A protein surface rich in charged side chains poses a chemical problem: water already solvates it well, so a binder must replace the hydrogen bonds it displaces while making use of whatever nonpolar surface is available. Our site, formed by helices and loops on a globin from Thioalkalivibrio versutus, is of this kind. The binder is a 118-residue nanobody.

Target sequence: MTPPNVESSYRRCCADASFLARFRLALRAADGQVSGIFDPLSARQQEVMLDASIRAALDFSSGDPQGASRVSEMIHVHGRQGRVPVPPALYPVWLESLIQAVRETDPHWSDALERRWRAQLMPAVDMFVELYLSA

Starting nanobody: QVQLVESGGGLVQPGGSLRLSCVDSRSISDYKSSNWYRQAPGKERELVAALTDDGSALYADSVKGRFTISRDNAKNTVYLQMRDLKPEDTAVYYCNLRLRGSDEDSPWGQGTQVTVSS

Predicted structure:
């Protein structure tokens, strides 16, 4: 058996109906600024948006040609001058909240898998922070 | 033969309080998280509260500030303290324990009915 990978972990988590709810609730609990961004949206809308953010970050980090396009779209919406700006301080919170949800929902969770999630997503987090400031 | 036993439900008036308990007869203490779900008639089961082994707690928006989840490791018991109860809190409440290092979650118990009615 090959070592666990983040794509397989993401698919397992998505099979758990509570995964995105746990991610959303963890994120809202961790930082009050999230409430201001999310309160106009239904819980379902929040979860759809968060799932899209996971997909975008994974595609960017894997070198997927569509990853650059998805990052550009996220910066357009969420950058300093976007329609729904997301302060740079929230991206590390986003990561920690996502990791917590993975820990709670992936039946194959391990410390090694958690380290792989962090390693794979940190470049996307760093890029979102950098591009927010330059937009 | 291993069972989660939920208890503490009942009929209360709006504004009332209840404390739910969940006991795992196996005395297993190695959980990733301890969770309470509820299911109202005609609705899907929903996550109400979760407590991780590091002490972090999560709450559904509809219960935040009114419900508190806690765990007593010596008694192998998870609690849900419910205050300021509202008619929309009426549901069967279930606990669920997620195990560290295992592919298997705890099975669902029978649940405990909470009814909030004047």
């Amino acid at each position: 058996m090959t070592p666990p990978n983040v794509e397989s972990s993401y698919r397992r988590c998505c099979a758990d109906a509570s995964f995105l709810a746990r991610f959303r609730l963890a994120l809202r609990a961790a930082d009050g600024q999230v409430s201001g961004i999310f309160d106009p949206l239904s819980a379902r809308q929040q979860e759809v948006m968060l799932d899209a953010s996971i997909r975008a970050a994974l595609d960017f980090s894997s070198g997927d040609p569509q990853g650059a396009s998805r990052v550009s779209e996220m910066i357009h919406v969420h950058g300093r001058q976007g329609r729904v700006p997301v302060p740079p301080a929230l991206y590390p919170v986003w990561l920690e909240s996502l990791i917590q949800a993975v820990r709670e929902t992936d039946p194959h969770w391990s410390d090694a898998l958690e380290r792989r999630w962090r390693a794979q997503l940190m470049p996307a987090v760093d890029m979102f922070v950098e591009l927010y400031l330059s937009a | 033969q291993v069972q989660l036993v939920e208890s503490g439900g009942g009929l209360v008036q709006p504004g009332g309080s209840l404390r739910l308990s969940c006991v795992d007869s196996r005395s297993i203490s190695d959980y990733k998280s301890s969770n309470w779900y509820r299911q109202a008639p005609g609705k899907e089961r929903e996550l109400v509260a979760a407590l991780t082994d590091d002490g972090s707690a999560l709450y559904a928006d509809s219960v935040k500030g009114r419900f508190t989840i806690s765990r007593d490791n010596a008694k192998n018991t998870v609690y849900l303290q419910m205050r300021d109860l509202k008619p929309e809190d009426t549901a069967v409440y279930y606990c669920n324990l997620r195990l560290r290092g295992s592919d298997e979650d705890s099975p669902w118990g029978q649940g405990t009915q909470v009814t909030v009615s004047s």

Residues are numbered sequentially along each chain, not by an antibody scheme. All structures and binding outcomes here are computed estimates, and none has been measured. Each mutant is made from the running best and compared with it.

## Mutant 1: S56R

Swapping in S56R, in CDR2, is predicted to make the nanobody a stronger binder. The starting design has no reliable placement on the globin, so there are no serine contacts to compare. The new arginine hydrogen-bonds to target Q100 and packs against it. Its length and hydrogen-bond donors plausibly provide a foothold on this helix. S56R is carried forward.

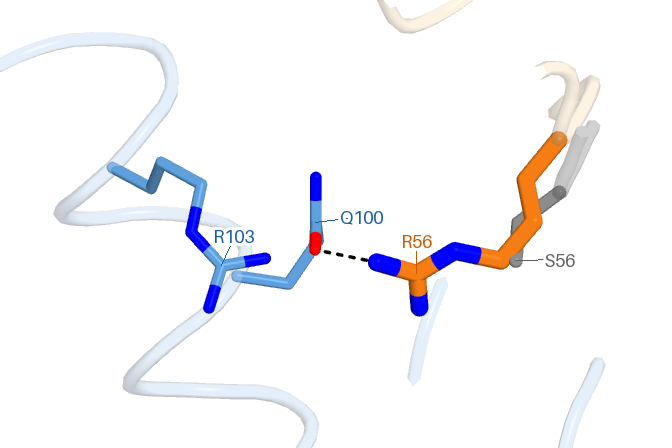
S56R near target Q100 and R103, with the old side chain in gray, the new one in orange and target residues in blue. In every panel, a dashed line is a polar contact in that particular model; only those that persist from model to model count as bonds in the text.

## Mutant 2: S33N

With S33N, in CDR1, predicted affinity improves over the running best. Serine only grazes target R22, whereas asparagine packs against it and hydrogen-bonds to target D16 and the backbone of target E104. One amide thus appears to link two stretches of the globin.

The pose also shifts, so the gain may not be purely local. Binder Y37 trades a hydrogen bond to target R22 for one to the target S18 backbone, binder L47 moves from target R22 to A21, and binder A50 settles against R22. Binder K32 loses its bond to the target D106 backbone. S33N is kept.

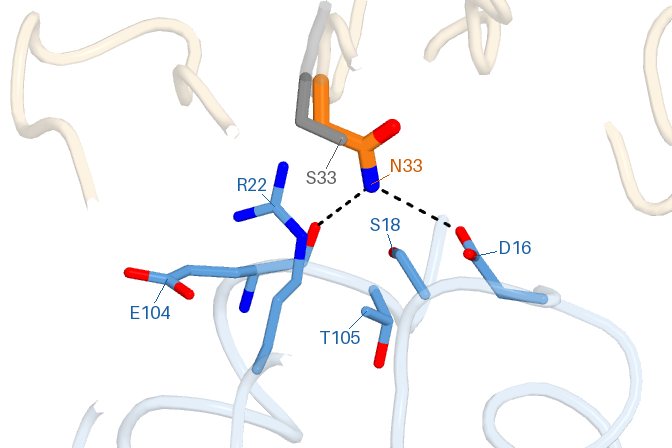
S33N with target D16, S18, R22, E104 and T105, the old binder laid onto the new pose.

## Mutant 3: R56T+S102W

Following R56T+S102W, the target is expected to be bound less well than by the running best. Binder R56 packs against target Q100, although it lies near the like charge of target R103. Threonine gives up that packing and only brushes target E104, while binder T52 gains a hydrogen bond to target R22. In CDR3, tryptophan reaches target P107 no better than serine does. Lost packing is a plausible cause, but the two changes are not separated. Neither is kept.

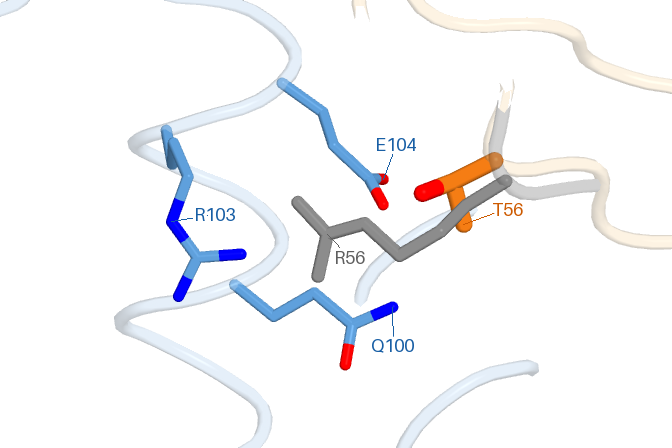
R56T beside target Q100, R103 and E104.

## Mutant 4: N35S

Swapping in N35S, in CDR1, leaves a much weaker predicted binder. Asparagine hydrogen-bonds to target R22, which the shorter serine scarcely reaches. A new salt bridge between binder E44 and target R44 does not compensate. We can infer that R22 needs an acceptor at a suitable distance, since an arginine partly removed from water is costly to leave without partners. The running best retains N35.

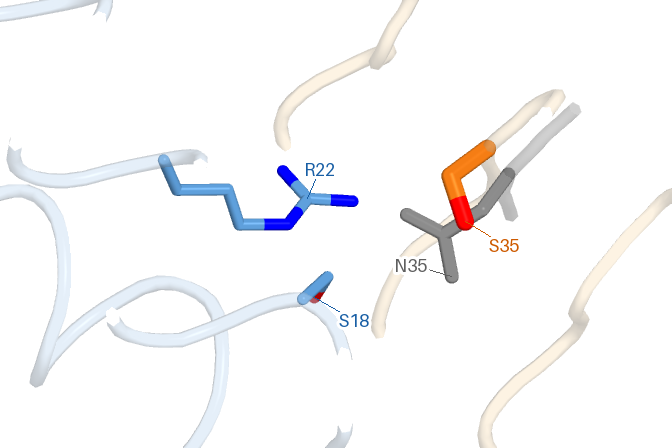
N35S beside target S18 and R22.

## Mutant 5: K32L

With K32L, also in CDR1, computed affinity rises above that of the running best. Lysine hydrogen-bonds to the backbone of target R103 and packs against target E104. Leucine gives up the bond but lies across target E104, T105 and P107, and the salt bridge from binder E44 to target R44 appears as well. Even polar residues have carbon surfaces, and together with the proline ring these seem to suit a branched hydrophobic side chain. K32L is carried forward.

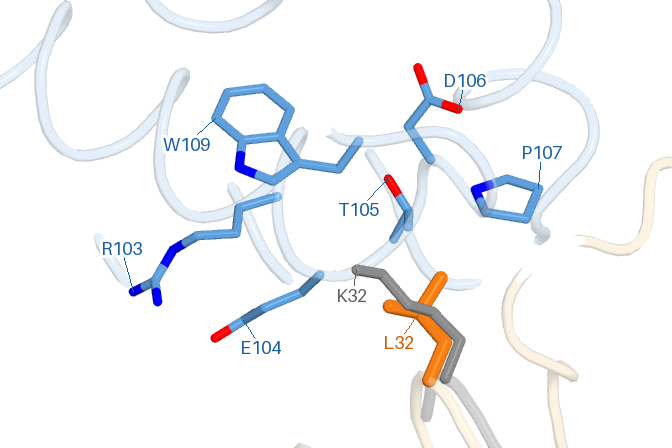
K32L with target R103 through P107 and W109.

## Mutant 6: L32F+L58I

Following L32F+L58I, modelled binding is worse than for the running best. Phenylalanine touches the same target residues as leucine and adds D106. In CDR2, isoleucine preserves the packing against target R22 and L25. However, the backbone of binder L51 loses its hydrogen bond to target R22. Either the larger ring or the altered branching could disturb the fit, and touching more residues need not mean fitting better. Both changes are dropped.

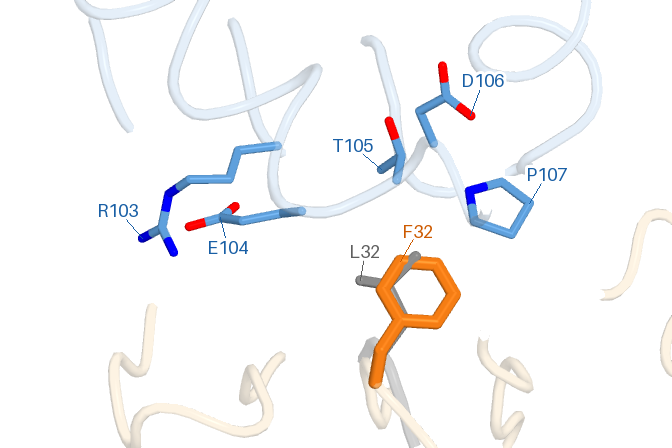
L32F with target R103 through P107.

## Mutant 7: G101R+D103N

Swapping in G101R+D103N, both in CDR3, is predicted to leave an about equally good binder. Binder G101 shares a backbone hydrogen bond with target P107, and binder D103 bonds to and packs against target H108. Afterward, the arginine has no lasting contact and the asparagine only skims target R12 and A15. Binder D105, however, now rests against target D16 and A17, so the loop may be exchanging one set of contacts for another. The pair is not adopted.

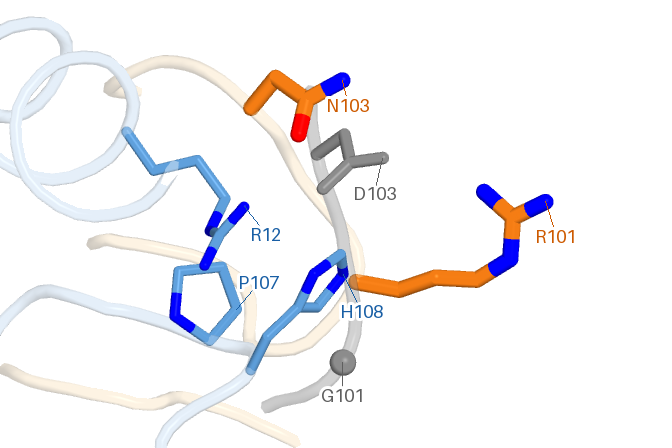
G101R+D103N with target R12, P107 and H108.

## Mutant 8: I28S

With I28S, predicted affinity stays near that of the running best. Neither isoleucine nor serine makes a persistent target contact from this CDR1 position, which probably explains why a large shift in size and polarity matters so little. Belonging to a CDR does not put a residue in the interface. I28 stays.

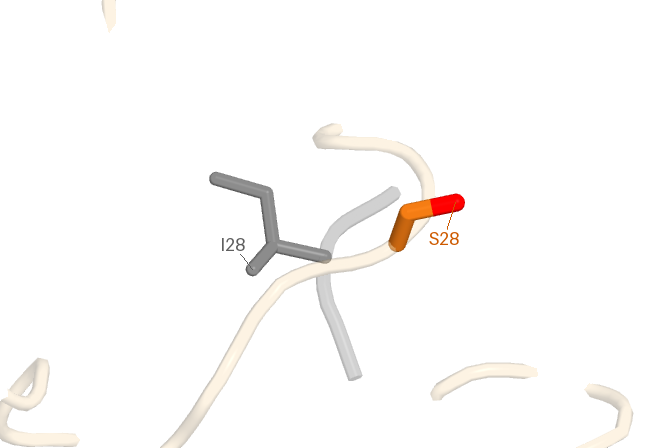
I28S, with the old binder laid onto the new pose and no target residue close enough to draw.

## Mutant 9: R98N

Following R98N, in CDR3, the target is expected to be bound about as well as before. Arginine forms a salt bridge with target D16 and packs against target P107. Asparagine offers just a hydrogen bond to D16, and the backbone of binder S34 loses its bond to target R22. A neutral donor may suffice for D16, though the contacts do not explain why these losses cost so little. R98 stays.

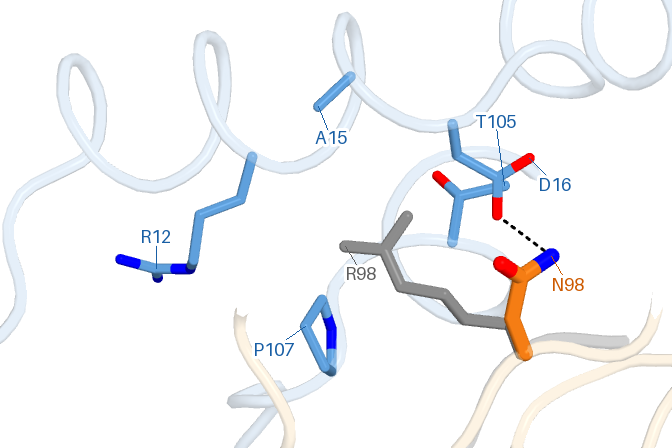
R98N with target R12, A15, D16, T105 and P107.

## Mutant 10: N35R

Swapping in N35R gives a far weaker predicted binder. Asparagine hydrogen-bonds to target R22, but the arginine mutant cannot be placed reliably, so its contacts are unknown. A long, positive side chain would probably crowd and repel R22. Taken with N35S, this suggests that the position needs both the reach and the accepting oxygen of asparagine. The change is discarded.

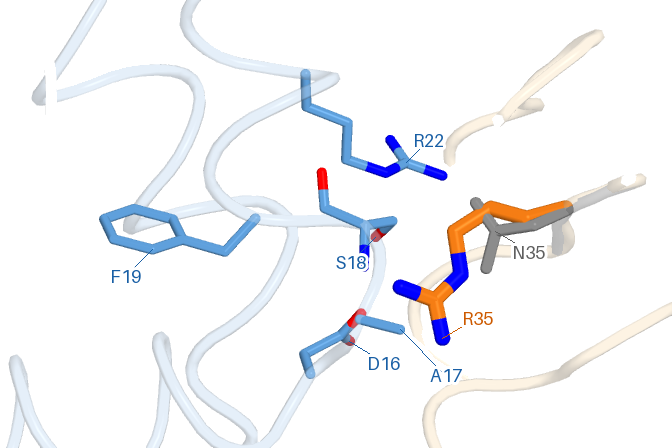
N35R laid onto the earlier design's pose, with target D16 through F19 and R22.

## Mutant 11: T52S+D54T

With T52S+D54T, both in CDR2, modelled affinity improves over the running best. The local contacts do not explain it: binder position 52 packs against target E104 either way, and position 54 has no stable contact before or after. Elsewhere, binder R56 gains packing against target Q100. Trimming a methyl group might let the loop settle, or removing a negative charge might ease repulsion from target E104, but neither change can be credited alone. Both are carried forward.

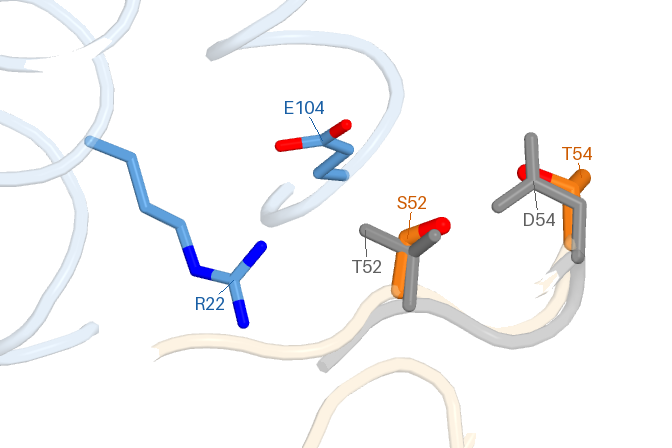
T52S+D54T with target R22 and E104.

## Mutant 12: S102D

Following S102D, predicted binding is about level with the running best. Serine and aspartate both make only glancing contact with target P107, so the added charge probably remains in water at the edge of the interface. Binder L47 loses its packing against target L25 without evident cost. S102D is not kept.

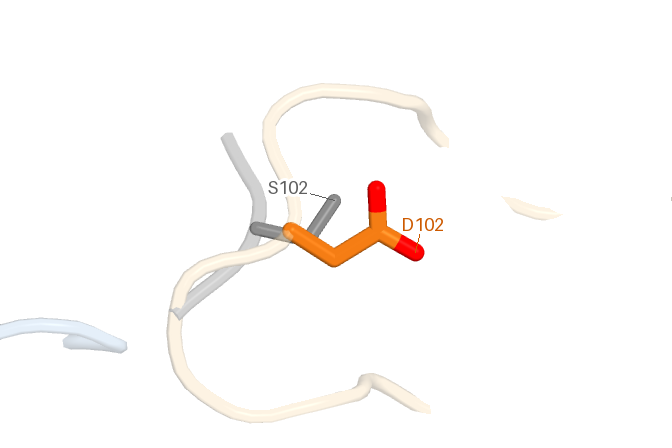
S102D, with no target residue near enough to draw.

## Mutant 13: D105N

Swapping in D105N, in CDR3, is expected to leave a comparably good binder. Aspartate hardly meets target A15 and D16. Asparagine packs against D16, hydrogen-bonds to it and also bonds to the backbone of target A17. An amide looks the better neighbor for a carboxylate, but the new bonds may only repay the cost of displacing water. The running best is unchanged.

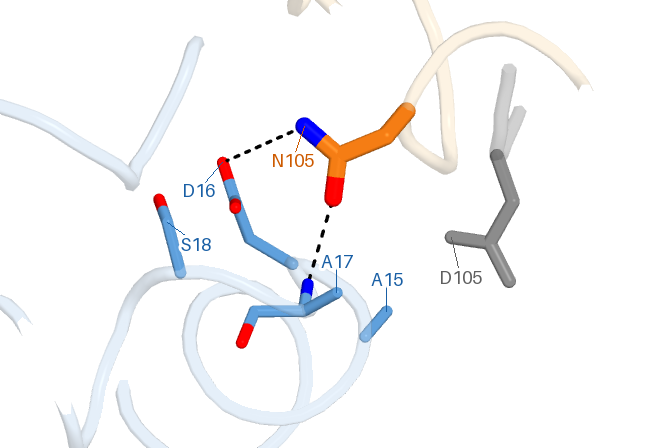
D105N with target A15 through S18.

## Mutant 14: S102D+D105P

With S102D+D105P, computed affinity is roughly retained. Binder position 102 again just brushes target P107, while proline packs against target A15, which aspartate only grazes. Binder L47 exchanges target L25 for S18, and binder L58 loses target A26. These gains and losses may cancel, and this part of CDR3 seems to tolerate even a restricted backbone. Neither change is adopted.

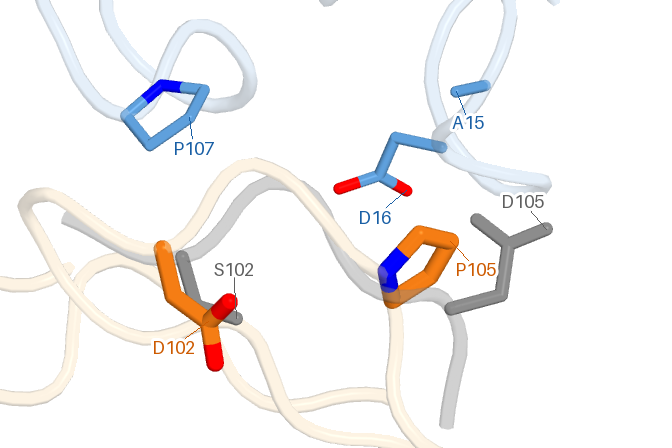
S102D+D105P with target A15, D16 and P107.

## Mutant 15: N33Y+D103N

Following N33Y+D103N, the target is predicted to be bound far worse than by the running best. Beforehand, binder N33 links target D16, R22 and the E104 backbone, and binder D103 hydrogen-bonds to target H108. Afterward, no dependable pose emerges. A bulky tyrosine may not fit where the small amide sits, and D103N is tolerated alongside G101R in mutant 7. Still, N33Y is not tested alone, so its role remains an inference. Both changes are dropped.

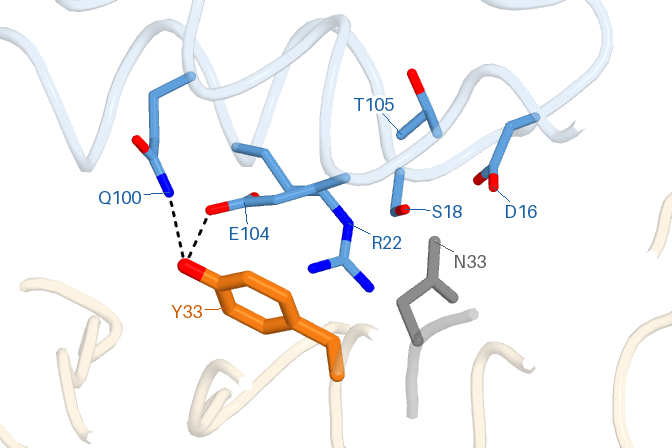
N33Y with target D16, S18, R22, Q100, E104 and T105.

## Mutant 16: S34M

Swapping in S34M, in CDR1, leaves a binder of about equal predicted strength. Both residues hydrogen-bond to target R22 through the backbone, which probably makes the side chain unimportant to that contact. Binder L47 loses its packing against target L25, again with little apparent effect. S34 stays.

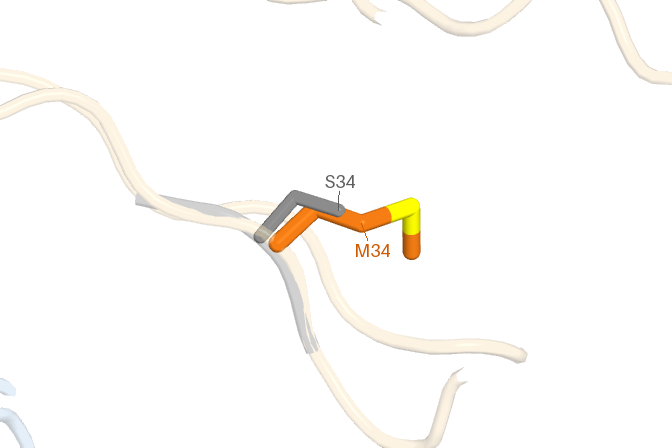
S34M, with no target residue close enough to be shown.

## What this target wants

The overall best is mutant 11, which carries K32L+S33N+T52S+D54T+S56R. It is predicted to bind far better than the starting design, and its interface is modelled with confidence.

Final nanobody: QVQLVESGGGLVQPGGSLRLSCVDSRSISDYLNSNWYRQAPGKERELVAALSDTGRALYADSVKGRFTISRDNAKNTVYLQMRDLKPEDTAVYYCNLRLRGSDEDSPWGQGTQVTVSS

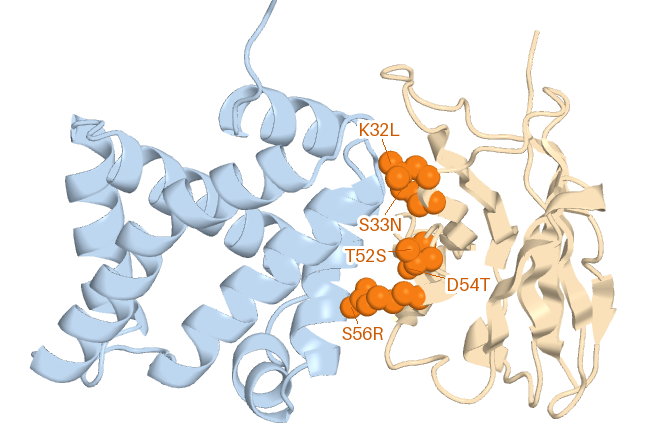
The whole final complex, with the target in pale blue, the binder in pale orange and side chains that differ from the start as orange spheres.

The predictions favor a binder organized around target R22. Binder N35 and the backbones of S34 and L51 hydrogen-bond to it, while binder N33, A50 and L58 pack against it. Asparagine is the favored side chain at both binder positions 33 and 35, with N33 also linking target D16 to the E104 backbone.

Around this center, the favored design has a medium hydrophobic side chain at position 32, covering target E104 through P107, and a long arginine at 56, which packs against target Q100 and forms a salt bridge with target E104. Binder S52 and T54 are favored as a pair. The framework takes part too: binder Y37 bonds to the backbone of target A17 and S18, binder L47 covers target A21 and L25, and binder E44 and D61 pair with target R44 and R28, respectively.

The predictions disfavor a shorter or a long, positive side chain at binder position 35, along with the combinations that put aromatic rings at 32 or 33 or shorten 56. They are largely indifferent to the changes tried at 28 and 34 and to those confined to CDR3, even though binder R98 and D103 contact target D16 and H108. Above all, they favor well-placed amides at R22 with close packing beside them.